The starting design is a 63-residue minibinder that lays its third strand alongside a strand of its target, the tRNA threonylcarbamoyladenosine biosynthesis protein TsaE from Clostridia. All structures and binding effects described here are computed, and none is measured.

Target sequence: MKSVTVTHSPEETMAVAYDLAPVAEKRRYVCLTGGLGAGKTVFTSGLVQALCPECLELVHSPTFAIVNEYLGKNQNVFHFDLYRIRSADDLYSTGFYDYEERRGVIVAEWSDLFAECFPPESVFVKIETTGENERTVTVEYKD

Starting binder: FTEPRKAKLSDYPDVAEQVKGLNVIDFRRRVSEDGEIEDFFVTRENKEGTEARILIRIYAEER

In silico complex, binder last:
Amino acid sequence: MKSVTVTHSPEETMAVAYDLAPVAEKRRYVCLTGGLGAGKTVFTSGLVQALCPECLELVHSPTFAIVNEYLGKNQNVFHFDLYRIRSADDLYSTGFYDYEERRGVIVAEWSDLFAECFPPESVFVKIETTGENERTVTVEYKD
Amino acid sequence: FTEPRKAKLSDYPDVAEQVKGLNVIDFRRRVSEDGEIEDFFVTRENKEGTEARILIRIYAEER
């Protein structure tokens, strides 16, 4: 499956993520790619709004945060930022693979740096800046 | 890595700034064997009493 959506505001980008939540819940891994400021954290906010809305105000990263847990009544989101991770061994040391056993959706920003570490059935999301208020969101996953 | 050990948030003002405003209920630190990586495990509590974790990683060259 492949879907391409052009968005014209952060709210539209969040809506794409919100609508993807049932798929993300089933497949468990969401691999987010895109440049700095492209909207990866905005997209993550949309997933959190759908899956564990009580955590929405917590969706921002302290500088140097690798993992943020958003634990909700109905679902959990485990938010990774892999930008500063230097190797597969460093990724392992974050506890990344321990989250497979926990109930929830793993959302990893900058996941293309470690593509081989993600299951092939993962949901892949690319966000590209194509204008000042315009983003192109590509969603892809194996059926 | 060393075993994570309880630490005082006040001893690490750069980390304290990153978690300012959160209800921090547990704070632990570990260091890699080569000294290159400092990991801080921050446990925070939301209004409903749910305990959630943040991992903050600082590399030696970033200090």

Target residues are always marked as such, and all others belong to the binder. Arg53, Leu55 and Arg57 pair their backbones with the target stretch from Phe64 to Glu69, while Ile56 and Ile58 rest against target Phe64. Further along, Tyr59 meets target Arg84 and Arg86, and Glu62 forms a salt bridge with target Arg84.

## Design 1

What do Thr50→Val, Ala52→Ile, Leu55→Trp and Glu61→Trp do together? By the model, this design is far less likely to bind than the start. Three substitutions alter third-strand residues that lie against the target, and the fourth sits in the following loop. Added bulk may obstruct strand pairing, but no reliable bound arrangement emerges, and no single substitution can be blamed.

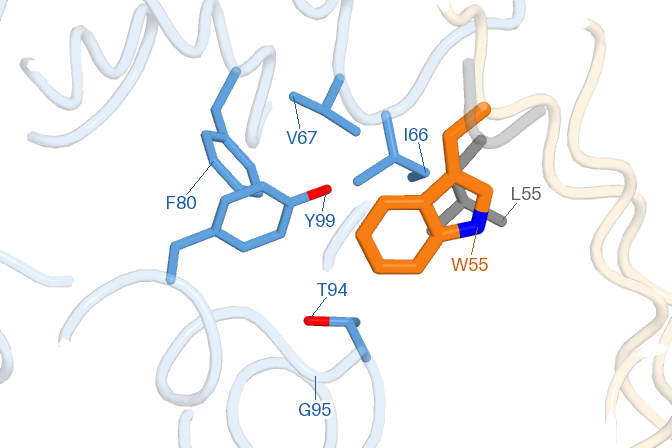
Leu55→Trp near target Ile66, Val67 and Thr94, with the old side chain gray, the new one orange and target residues blue. In every panel, a dashed line is a polar contact in that particular model; the text goes by what most predictions agree on, which may be fewer bonds.

## Design 2

How does Leu55→Phe fare alone? Predicted binding is weaker. Like leucine, phenylalanine keeps the backbone pairing and touches target Ile66, Val67 and Thr94. Elsewhere, Phe1 leaves target Ser93 and Thr50 leaves target Leu71, although new hydrogen bonds also form. The rigid ring may fit less comfortably, but the contacts do not settle the cause.

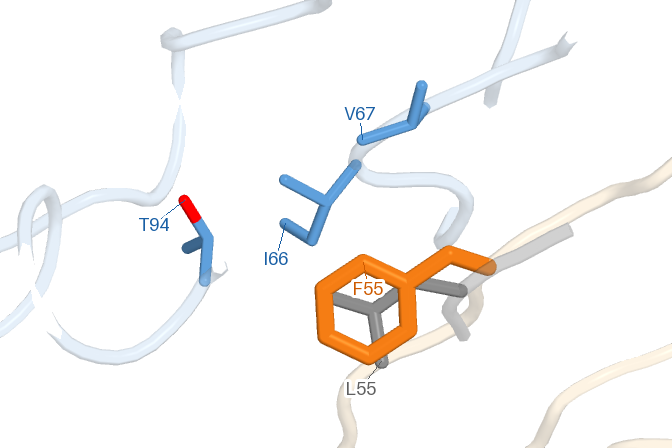
Leu55→Phe beside target Ile66, Val67 and Thr94.

## Design 3

What comes of combining Phe1→Tyr, Gln18→Glu, Arg30→Ile and Ile58→Val? The prediction is essentially unchanged, so the start remains the running best. In the first helix, Glu18 extends glutamine's hydrogen bonding from the backbone of target Thr63 to target Phe64 and Ala65. Positions 1 and 30 lose hold of target Ser93, while Val58 still meets target Phe64. Gains and losses may cancel.

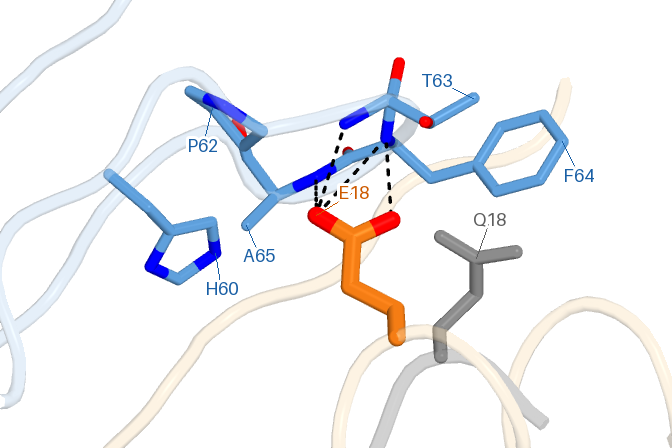
Gln18→Glu with target Pro62, Thr63, Phe64 and Ala65.

## Design 4

What happens with Glu62→Tyr, in the loop after the third strand? It is predicted to destabilize the complex greatly. Glutamate lies against target Phe64 and pairs with target Arg84, whereas tyrosine only grazes that arginine. A neutral ring apparently cannot replace the charge attraction.

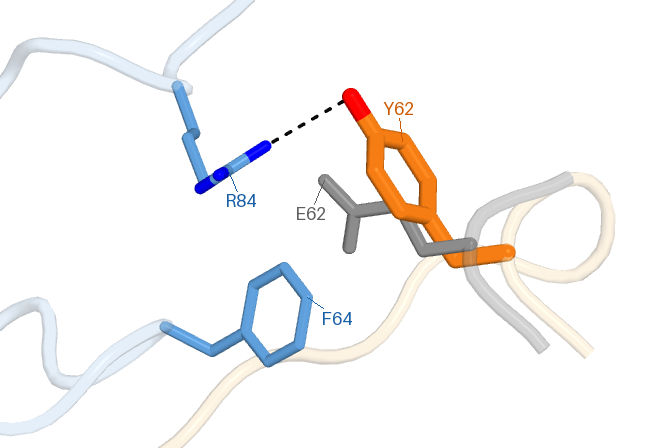
Glu62→Tyr beside target Phe64 and Arg84.

## Design 5

And Glu62→Arg at the same position? This design comes out far behind the start in the prediction. The salt bridge gives way to a positive charge near target Arg84, and contact with target Phe64 disappears. Together with tyrosine, this suggests that the position needs an acidic side chain.

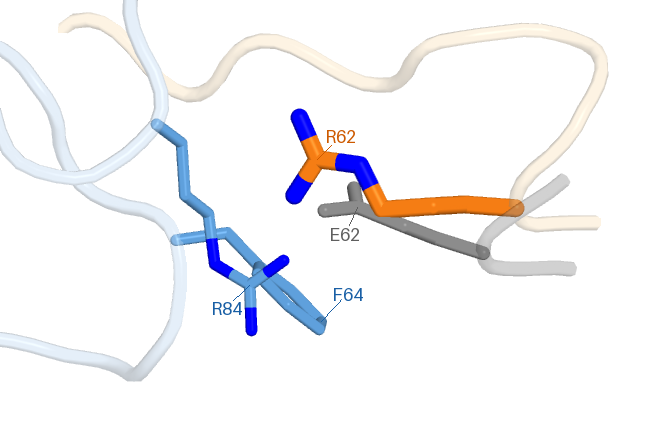
Glu62→Arg beside target Phe64 and Arg84.

## Design 6

How does the neighboring position respond to Glu61→Arg? The substitution is predicted to diminish binding. Glutamate only brushes target Arg86, while arginine lies against it. The closer contact brings like charges together, which probably costs more than the packing returns.

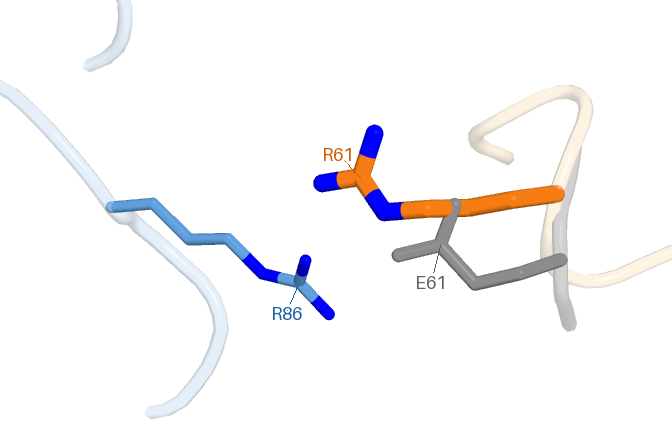
Glu61→Arg next to target Arg86.

## Design 7

What does Ala52→Pro do in the third strand? It leaves the design much less likely to bind, by the model. Alanine nestles against target Glu69 and Leu71, but the proline variant cannot be placed with confidence. Proline lacks an amide hydrogen and restricts the backbone, so it plausibly distorts the pairing strand.

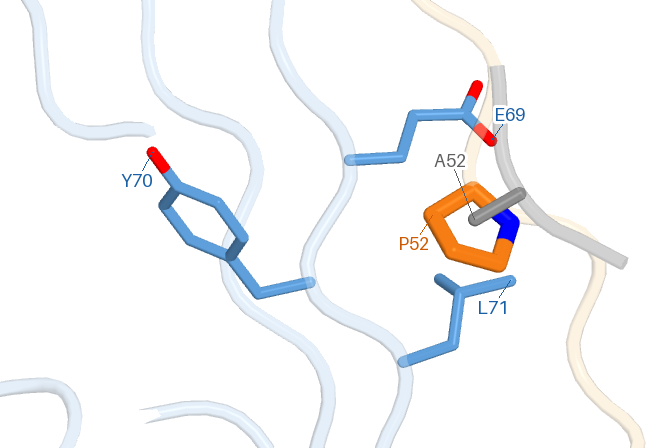
Ala52→Pro, overlaid on the earlier design's pose, with target Glu69, Tyr70 and Leu71.

## Design 8

What is the effect of Arg30→Asn in the first strand? Predicted binding weakens. Arginine reaches the backbone of target Ser93 with a hydrogen bond, while the shorter asparagine finds no lasting partner. Reach seems useful here. Isoleucine loses the same bond in design 3, where the accompanying substitutions may compensate.

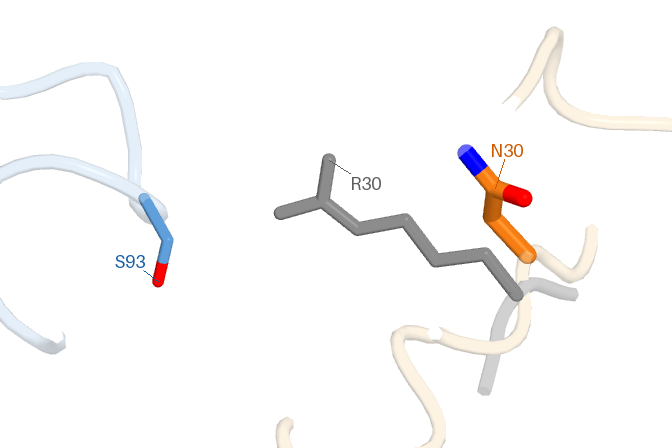
Arg30→Asn with target Ser93.

## Design 9

Does Ile56→Met, an exchange of hydrophobic side chains, matter? It is predicted to stabilize the complex, and this design becomes the running best. Both residues touch target Phe64 from the third strand. Elsewhere, Arg44 gains a hydrogen bond to the backbone of target Leu58, and Asn46 to target Glu57, while Thr50 and Ala52 leave target Leu71. Flexible, unbranched methionine may let the binder settle differently.

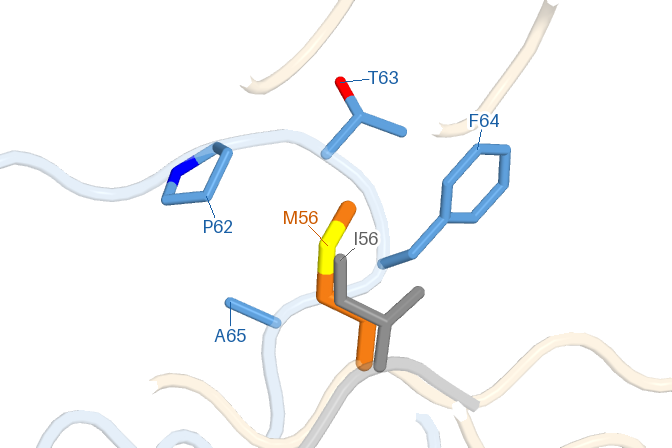
Ile56→Met among target Pro62, Thr63, Phe64 and Ala65.

## Design 10

With Met56 carried forward, what does Arg57→His do? Predicted binding is much weaker. Arginine ties the third strand to target Phe64 and Arg84 through its backbone, and to target Asp90 and Ser93 through its side chain. Histidine touches target Ile66, Ile85 and Thr94 but makes none of those hydrogen bonds. It is probably too short to sustain the network.

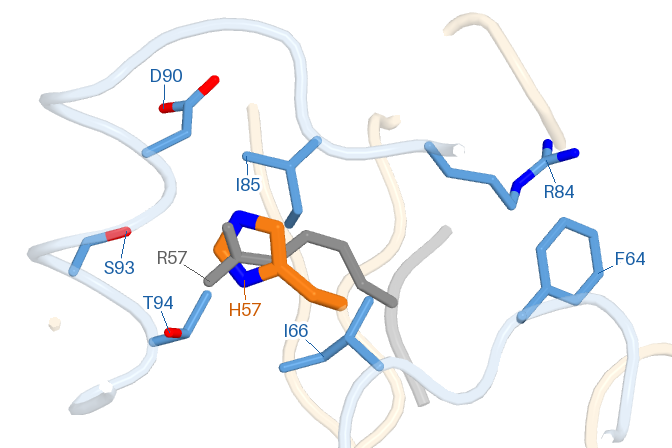
Arg57→His with target Phe64, Ile66, Arg84, Ile85, Asp90, Ser93 and Thr94.

## Design 11

How does Leu55→Phe behave next to Met56? It comes out behind the running best in the prediction. The ring again keeps leucine's partners, but Glu51 loses its backbone pairing with target Leu71, and Ile54 parts from target Ala65. Accommodating the ring may loosen the rest of the strand.

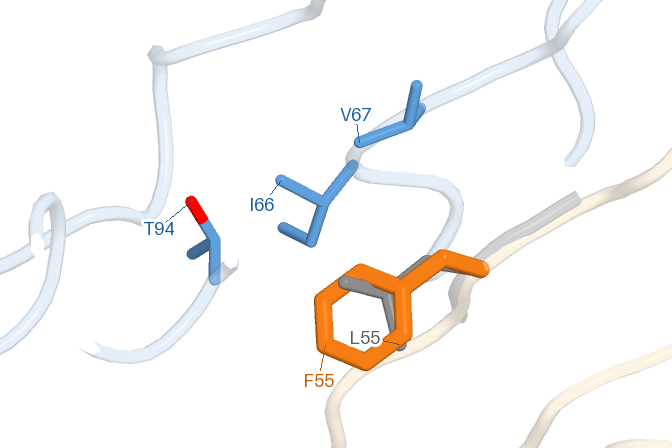
Leu55→Phe against target Ile66, Val67 and Thr94.

## Design 12

What about Leu55→Trp on its own? It is predicted to diminish binding sharply. Tryptophan retains the local backbone bonds but gives up packing against target Ile66, and Glu51 again separates from target Leu71. The penalty grows from phenylalanine to tryptophan, suggesting limited room.

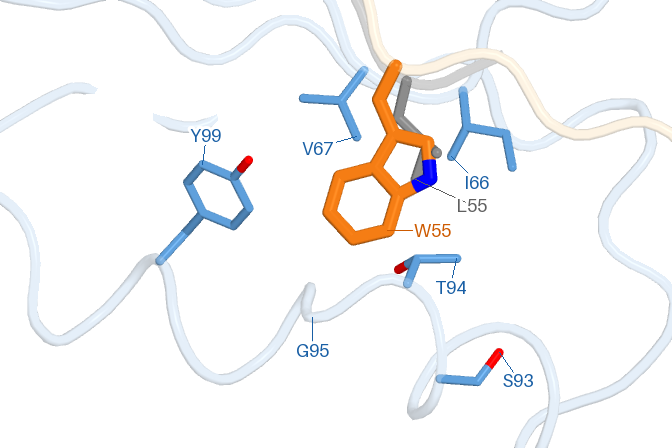
Leu55→Trp near target Ile66, Val67, Thr94 and Tyr99.

## Design 13

What follows from reversing a charge with Glu51→Arg? Predicted binding stays about level, and the substitution is not kept. Either residue pairs with target Leu71 through its backbone, which may explain why side-chain charge matters little at this point on the third strand.

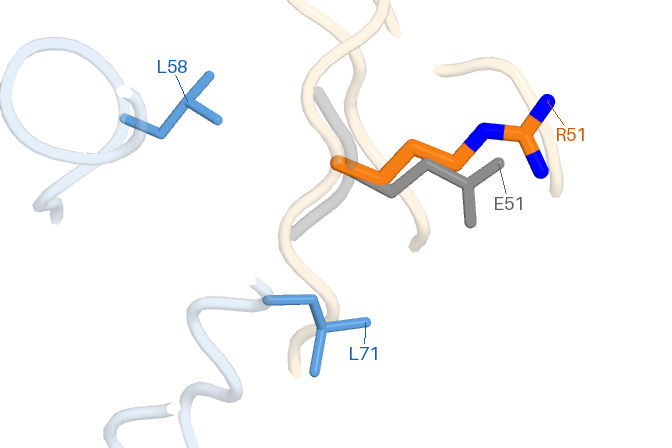
Glu51→Arg with target Leu58 and Leu71.

## Design 14

How does Arg44→Tyr play out in the second strand? It is predicted to boost binding and joins Met56 in the running best. Tyrosine preserves arginine's hydrogen bond to the backbone of target Leu58 and also rests against that residue. A ring tipped with a hydroxyl seems to suit a site offering both nonpolar surface and a polar backbone.

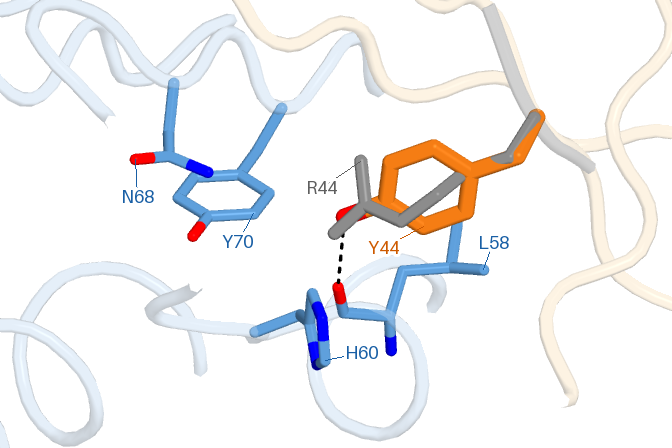
Arg44→Tyr among target Leu58, His60, Asn68 and Tyr70.

## Design 15

Where do Phe1→Met, Phe41→Leu, Glu51→Gln and Tyr59→Arg lead? The design comes out ahead in the prediction, and all four enter the running best. Met1 has less contact with target Ser93, position 41 still has no steady partner, and Gln51 keeps the backbone pairing with target Leu71.

Arg59 turns tyrosine's hydrogen bond with target Asp90 into a salt bridge, despite lying near target Arg84 and Arg86, and Arg57 now bridges to that aspartate too. This charge pairing is a plausible cause, but no substitution is tested alone.

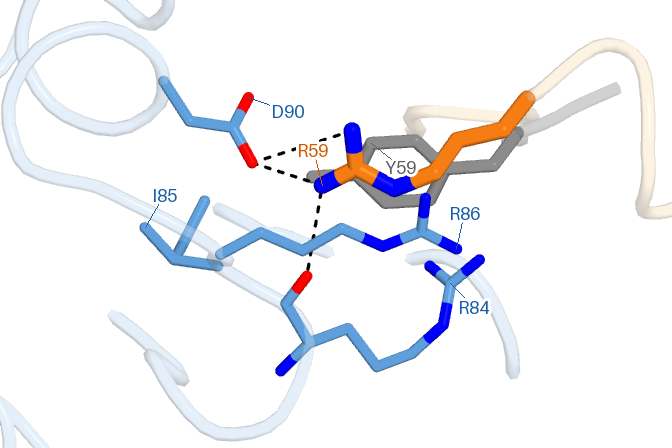
Tyr59→Arg with target Arg84, Ile85, Arg86 and Asp90.

## Design 16

What does Leu55→Arg bring? By the model, the design is less likely to bind. Backbone pairing persists, but the side chain trades contact with target Thr94 for target Ile66 while staying against target Val67. A long, charged residue probably suits this largely nonpolar patch less well than compact leucine.

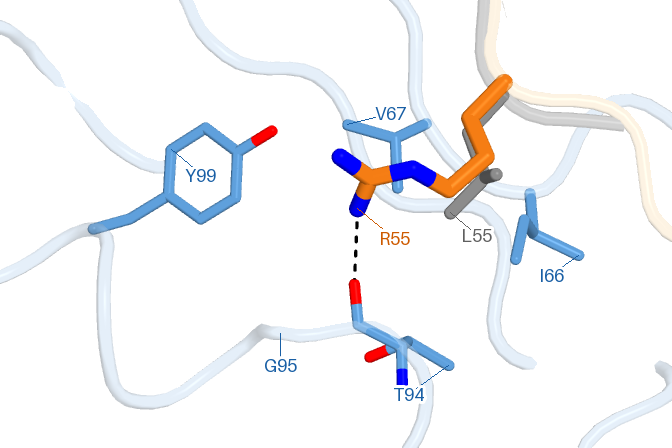
Leu55→Arg near target Ile66, Val67, Thr94 and Tyr99.

## Design 17

How does the first helix take Val19→Pro? The substitution is predicted to destabilize the complex. Proline sits against target His60, which valine hardly reaches, but neighboring Gln18 loses its hydrogen bonds and packing with target Thr63. Proline may disturb the helix enough to displace that glutamine.

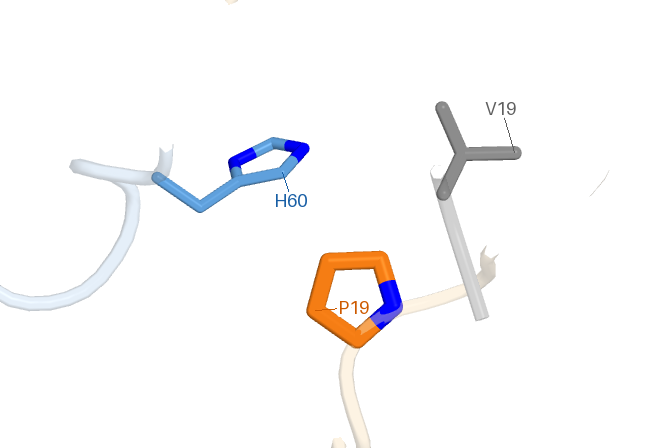
Val19→Pro beside target His60, with the old binder overlaid on the new pose.

## Design 18

Does shortening a side chain with Glu61→Asp make a difference? The design is about as likely to bind, by the model, so glutamate stays. In the running best, Glu61 forms a salt bridge with target Arg86, and aspartate preserves it. Set beside design 6, this suggests that charge matters more than length here.

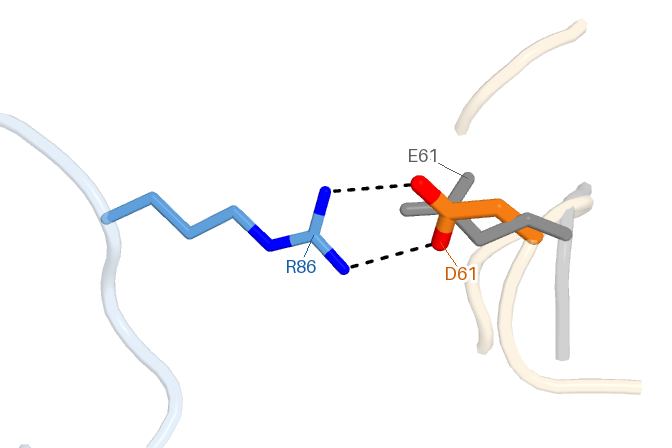
Glu61→Asp next to target Arg86.

## Design 19

What results from Asn46→Leu, Gln51→Phe, Ile54→Val and Glu61→Tyr together? Predicted binding is far weaker. Leu46 stays against target Glu57 and Leu58 but lacks asparagine's hydrogen bond, and Tyr61 replaces the salt bridge to target Arg86 with a hydrogen bond. Val54 exchanges target Pro62 for target Asn68, while Phe51 keeps its backbone pairing. Tyr44 also loses its bond to target Leu58. The lost polar contacts may be responsible, though the individual effects cannot be separated.

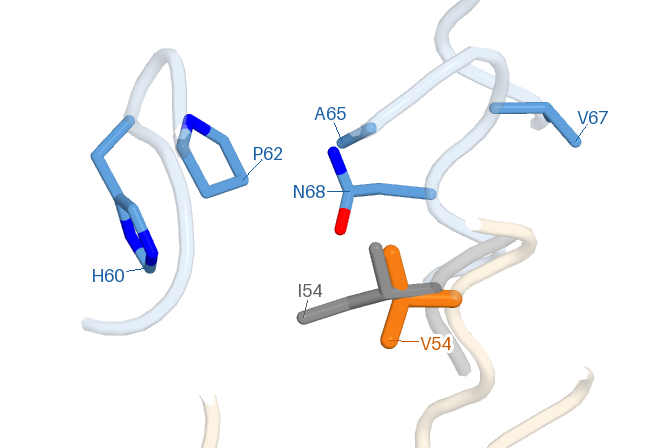
Ile54→Val among target Pro62, Ala65 and Asn68.

## What the predictions favor

The best overall is design 15, which comes out far ahead of the start in the prediction and has a confidently modelled interface. It carries Phe1→Met, Phe41→Leu, Arg44→Tyr, Glu51→Gln, Ile56→Met and Tyr59→Arg.

Final binder: MTEPRKAKLSDYPDVAEQVKGLNVIDFRRRVSEDGEIEDFLVTYENKEGTQARILMRIRAEER

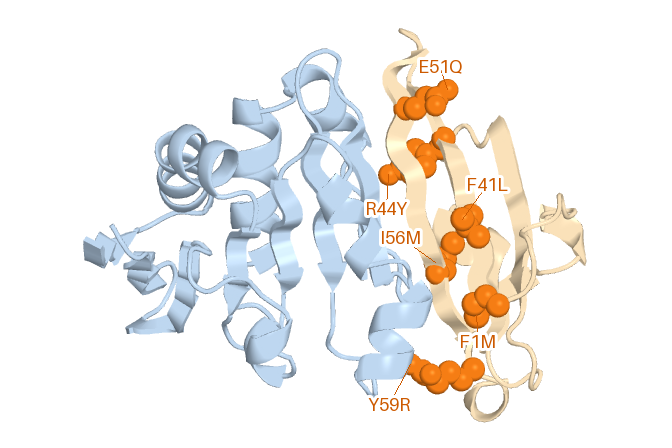
The final complex, with the target pale blue, the binder pale orange and side chains that differ from the start as orange spheres.

The predictions favor a binder whose strand pairs with the target from Phe64 to Leu71, using the backbones of positions 51, 53, 55 and 57. Along that strand they prefer compact, nonpolar leucine at 55, flexible methionine at 56 against target Pro62 and Phe64, and arginine at 57 reaching target Asp90 and Ser93. Arginine at 59 also meets that aspartate, though its own contribution is uncertain.

Around the strand, they favor tyrosine at 44 against target Leu58, a long hydrogen-bond donor at 30, and acidic residues at 61 and 62 facing target Arg86 and Arg84. The hydrogen bonds of Gln18 and Asn46 look worth preserving, on less direct evidence. The predictions argue against aromatic rings or arginine at 55, histidine at 57, proline at 19 or 52, and replacing either loop acid, with the clearest penalty at 62.